Designing a minibinder against a bacterial MmcQ/YjbR family protein

This site asks a binder to cover aromatic and aliphatic side chains that lie among lysine, arginine and glutamate. Burying nonpolar surface is generally favorable, while taking water away from a charge is costly unless a partner replaces it. The target is a predicted DNA-binding protein of the bacterial MmcQ/YjbR family. All structures and outcomes here are computed, and none is measured.

Target sequence: MIDDEVAARLRDICLGLPETEEQPFGGHTAPSFRVRGKLFVMTSEDGRSMTFKAGPGVQEALVGSQPERFFVPPYVGAKGWVGAWLTAVHDWDELDELIRDSYRLVAPRRLAALLDG

Starting binder, 65 residues: SMTIEELLQKVKSASPEELPEFLRSYEEENGGPGAIERLFAEQDDEEMDEAMEFARVVEKKLAEQ

In silico complex, binder last:
Amino acid sequence: MIDDEVAARLRDICLGLPETEEQPFGGHTAPSFRVRGKLFVMTSEDGRSMTFKAGPGVQEALVGSQPERFFVPPYVGAKGWVGAWLTAVHDWDELDELIRDSYRLVAPRRLAALLDG
Amino acid sequence: SMTIEELLQKVKSASPEELPEFLRSYEEENGGPGAIERLFAEQDDEEMDEAMEFARVVEKKLAEQ
């Protein structure tokens, strides 16, 4: 299960973005976040990791430079998504930026533009 | 060929004992290793729910082996 404090921080970041909602996936309680119905952040059922969308080349850069923090998730990694461990997060500003980048890639252009103000 | 949703239903119905052979068979019939990853890469993010559920179901059942 995800740590309550980590979940609260993820909710603050994700639900603070325009037109987002939390919609659990697979009937389980693991937090998952959507913009206009499309996932941009998901957490693992054991609460140890999150998965987010990354732009071209970003998965390789994050995993290659920091393999202890980032990983290629099974199957969906083929779509460029990235896994990040949540068990020792020390830099929530960094995760906030990665989550915002995922949002920008998934959201309609009009909504993504609101972050660039 | 099979959609991500159809593939998801197949892995949900398979027993943990049947699953490894089903996955191997699917890959053999669909262009060899990496076939499932290629299917996911061909689909837009609209089927991300099914792709994520697929990955979770497979991981759980293989751990039950």

At the start, binder I36, E37 and F40 on helix 3 and F54, A55 and V58 on helix 4 surround target Y75. Binder M48 and M52 cover neighboring nonpolar surface, while D45, E46 and D49 pair with positive charges. Each mutant is built on and compared with the working design, the best one so far. Residues belong to the binder unless marked as the target's.

E46Q+E50W changes a loop glutamate that pairs with target K38 and a helix 4 glutamate with no lasting contact. Predicted binding is reduced, and the pair is dropped. Neither new residue engages the target, and F40 and D45 lose hold of target K79. Weaker charge pairing may be responsible.

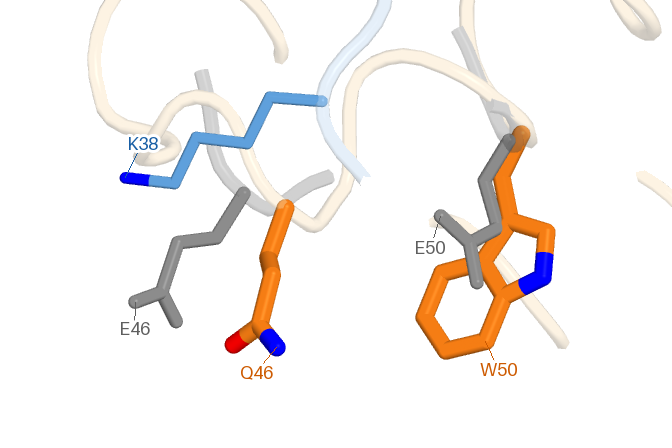
E46Q+E50W is shown with target K38, with old side chains in gray, new ones in orange and target residues in blue. In every panel, a dashed line is a polar contact in that particular model; only those that persist from model to model count as bonds in the text.

E37L replaces a helix 3 glutamate lying against target Y75 and A78. Predicted binding is essentially unchanged, so E37 stays. Leucine touches Y75 but not A78 on the target, and F40 leaves target K79. The charge at 37 appears dispensable.

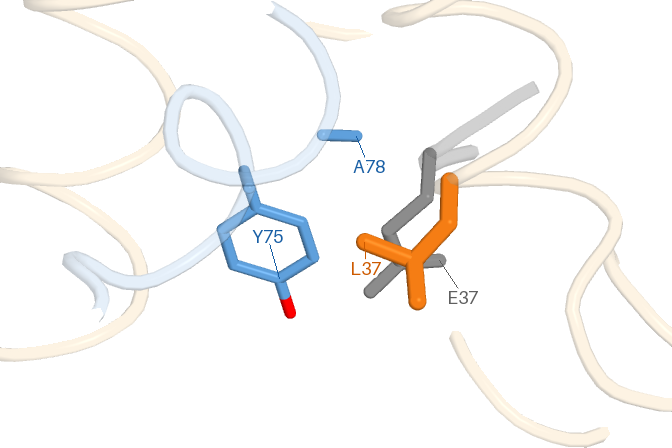
E37L is shown with target Y75 and A78.

A51M lengthens a helix 4 residue that only grazes target V76. Predicted binding is greatly improved, and this mutant becomes the working design. Methionine rests against target K79, although F40 loses its contacts there. The flexible, nonpolar chain probably fills space beside the lysine's hydrocarbon stem that alanine cannot reach.

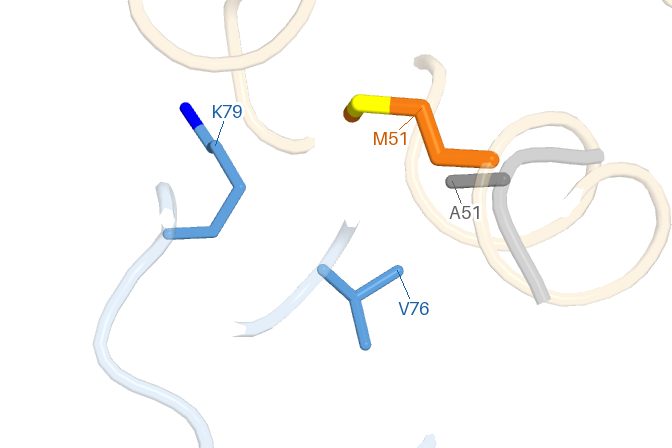
A51M is shown with target V76 and K79.

D49V+M51E alters helix 4, where D49 forms a salt bridge with target R34 and M51 leans on target K79. The pair reduces predicted binding and is discarded. Valine meets target F25 and L39, while glutamate just brushes target V76. Contacts gained elsewhere, with target K38, L39 and G26, apparently cannot offset the lost bridge and methionine packing.

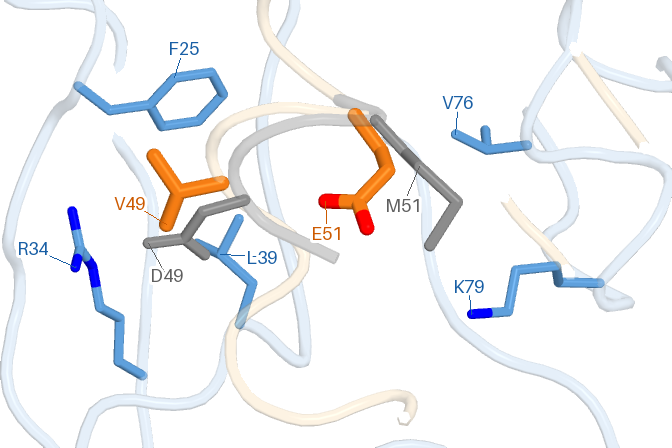
D49V+M51E is shown with target F25, R34, L39, V76 and K79.

I36L+A55L changes residues on helices 3 and 4 that both touch target Y75. Predicted binding is reduced, so neither is kept. Both leucines still reach the tyrosine and L55 adds target P74, but M48 slips off target V76. The altered shapes may shift how the helices sit.

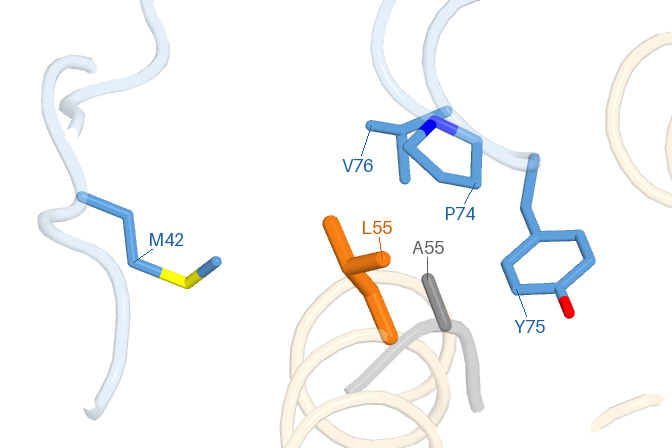
A55L is shown with target M42, P74, Y75 and V76.

I36H puts histidine in place of the helix 3 isoleucine beside target Y75. Predicted binding is sharply reduced, and isoleucine stays. The binder cannot be placed reliably, so its new contacts are unknown. A flat, polar ring is plausibly a poor substitute for branched hydrocarbon here.

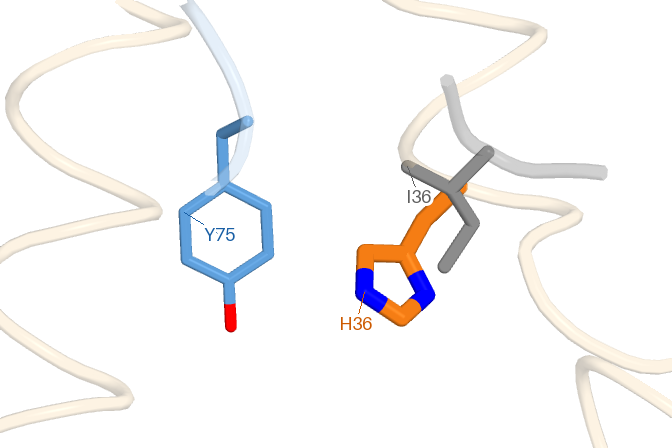
I36H is shown with target Y75.

F22W+K60R changes positions on helices 2 and 4, neither in sustained contact with the target. Predicted binding is improved, and both enter the working design. R60 forms a salt bridge with target E45, while W22 stays off the interface. F40 regains target K79, and E46 pairs with target K38. The new bridge or altered packing within the binder could explain the gain.

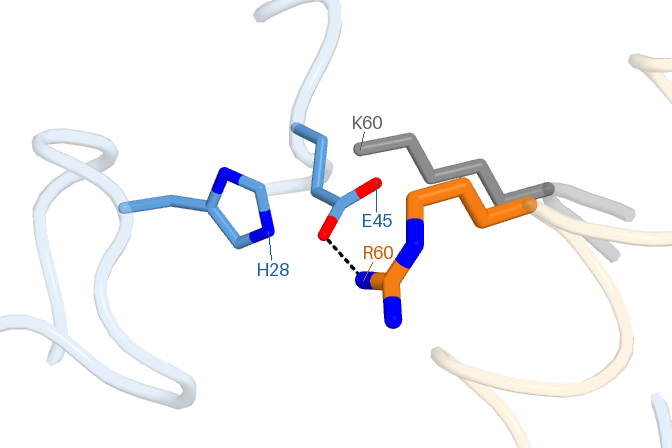
K60R is shown with target H28 and E45.

D45L+D49L replaces the loop aspartate paired with target K53 and K79, and the helix 4 aspartate that pairs with target R34 and touches target F25. Predicted binding is greatly reduced, and both aspartates remain. No dependable bound arrangement emerges, likely because leucines leave those positive charges without partners.

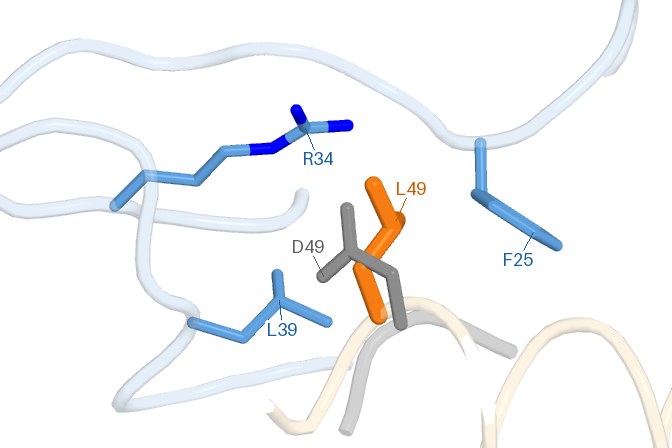
D49L is shown with target F25, R34 and L39.

R56P replaces a helix 4 arginine that touches target F25 and M42, hydrogen bonds to the backbone of target T43 and pairs with target E45. With predicted binding reduced, the mutant is set aside. Proline only skims target H28. Despite new contacts with target G27 and P74, V58 leaves target Y75 and E46 leaves target K38. Proline lacks a backbone NH and may distort the helix.

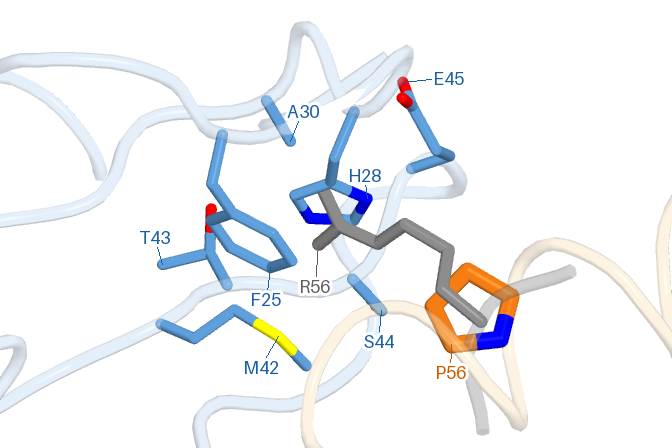
R56P is shown with target F25, H28, M42, T43 and E45.

R60K restores the helix 4 lysine where arginine pairs with target E45. Predicted binding is about unchanged, and R60 is retained. Lysine makes only glancing contact with target H28 and E45, and the F40 hydrogen bond and E46 salt bridge disappear. The R60 bridge thus seems optional, which hints that F22W contributes to the earlier gain.

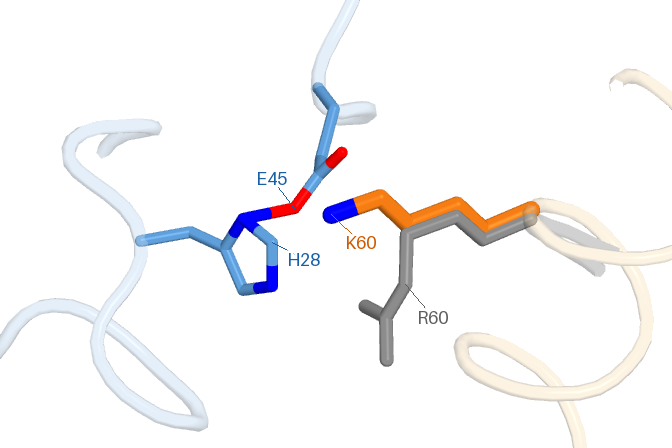
R60K is shown with target H28 and E45.

I4V+E47L changes a helix 1 residue and a loop residue, both without persistent target contact. This improves predicted binding, and both are carried forward. Neither new side chain settles on the target, while F40 and E46 lose target K79 and K38, respectively. The contacts do not explain the gain.

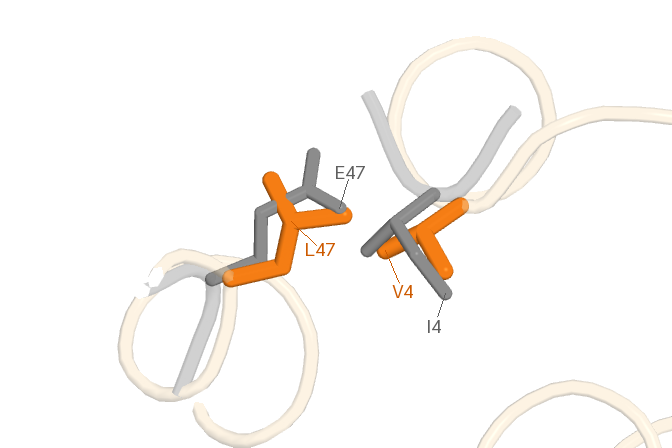
I4V+E47L is shown, with no target residue near enough to draw.

I36R+D49Q replaces the helix 3 isoleucine on target Y75 and the helix 4 aspartate paired with target R34. Predicted binding is severely reduced, and the working design stands. The complex is too uncertain to read contacts from. Adding charge at a nonpolar contact and removing it from a salt bridge could each do harm.

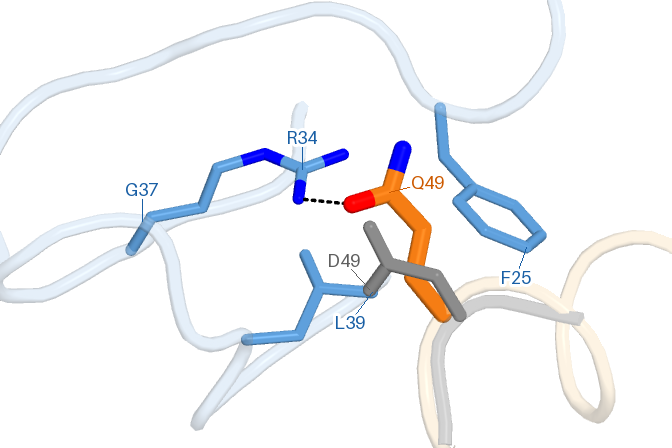
D49Q is shown with target F25, R34, G37 and L39.

M52F changes the helix 4 methionine nestled among target F25, L39, M42, V76 and W81. It leaves predicted binding effectively unchanged and is not adopted. Phenylalanine touches the same residues, suggesting that this patch accepts either large nonpolar side chain.

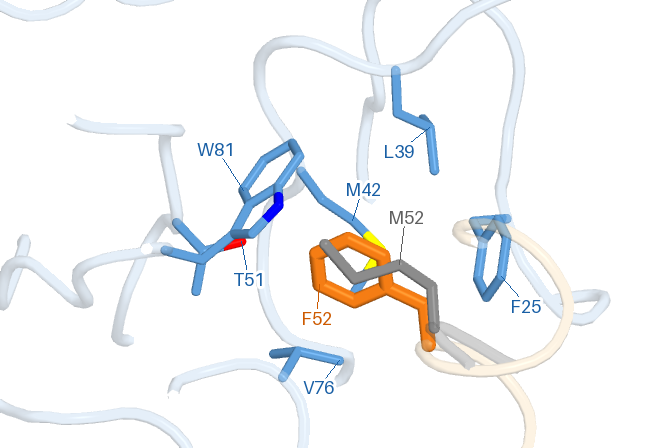
M52F is shown with target F25, L39, M42, V76 and W81.

M48Y+F54L alters helix 4, where M48 lies against target V76, K79 and W81, and F54 against target Y75. Predicted binding is strongly reduced, and both are dropped. Y48 hydrogen bonds to target K53 and keeps target W81 but loses its other partners. L54 still touches target Y75, and F40 gains target V76. A rigid tyrosine may fit poorly, though the smaller leucine could also be responsible.

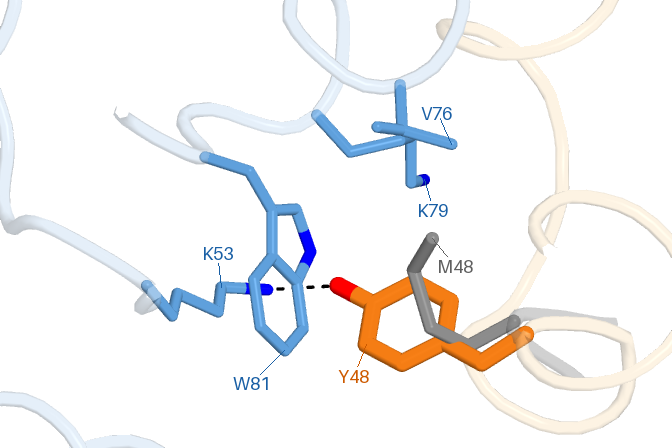
M48Y is shown with target K53, V76, K79 and W81.

E37D shortens the helix 3 glutamate next to target Y75 and A78. Predicted binding is largely unchanged, so glutamate stays. Aspartate touches target Y75 and hydrogen bonds to its backbone, while R56 and R60 lose their bridges to target E45. These differences may cancel or simply matter little.

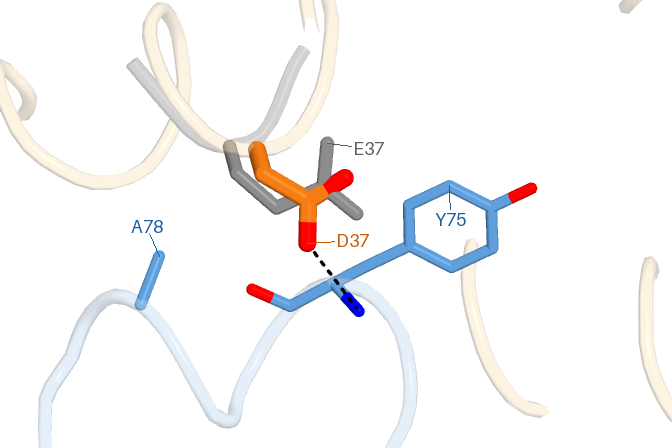
E37D is shown with target Y75 and A78.

E37D+R56M shortens that same glutamate and replaces the helix 4 arginine that engages target T43 and E45. Predicted binding is again about unchanged, and neither is taken up. D37 repeats its contacts, and M56 settles against target H28 and M42. The arginine's polar contacts look replaceable, which supports a backbone explanation for the proline result.

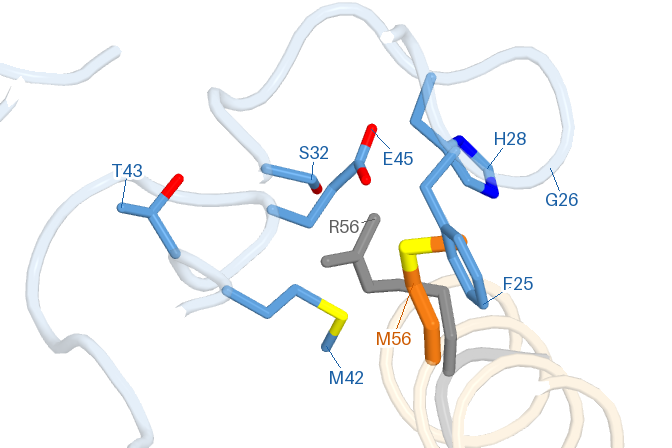
R56M is shown with target H28, M42, T43 and E45.

M51E, this time alone, replaces the helix 4 methionine resting on target K79. Predicted binding is reduced, and methionine is kept. Glutamate both touches that lysine and forms a salt bridge with it, but Q43 and D45 lose their bonds to it and M48 leaves target V76. New contacts from F40, D44 and E46 apparently do not compensate. Glutamate may compete with the loop for the lysine while paying to shed water.

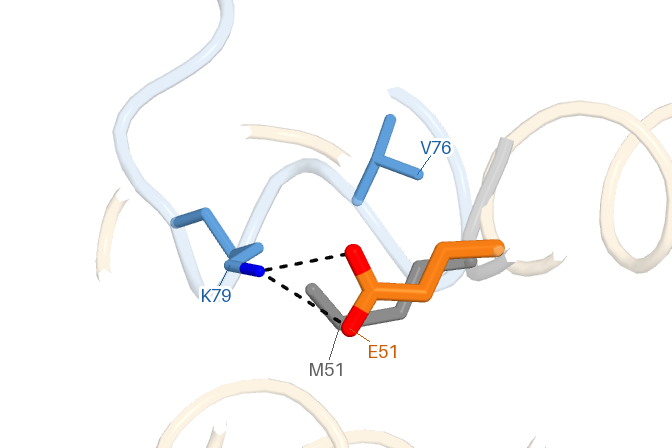
M51E is shown with target V76 and K79.

The best design overall carries I4V+F22W+E47L+A51M+K60R. Its predicted binding is greatly improved over the start, and its interface is modelled with confidence.

Final binder: SMTVEELLQKVKSASPEELPEWLRSYEEENGGPGAIERLFAEQDDELMDEMMEFARVVERKLAEQ

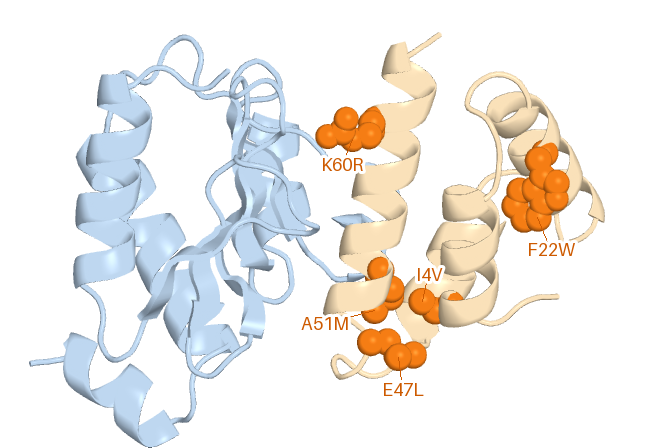
The final complex is shown with the target in pale blue, the binder in pale orange and side chains that differ from the start as orange spheres.

The predictions favor a nonpolar center on helix 4 with acidic residues beside it. Methionine at 51, against target K79, gives the clearest single gain. M48 covers target V76, K79 and W81, and position 52 takes methionine or phenylalanine. Around target Y75, the favored arrangement keeps I36, F40, F54, A55 and V58. D45 and D49 supply partners for target K53, K79 and R34, although they, like M48, are only ever changed alongside another residue.

Positions 37, 56 and 60 are more forgiving, and substitutions without target contacts can help for reasons that remain unclear. The predictions disfavor histidine at 36, glutamate at 51, proline at 56, and the combinations that remove the interface aspartates or put larger residues at 48 or 55. An added salt bridge or hydrogen bond is no guarantee of better predicted binding when the surrounding fit suffers.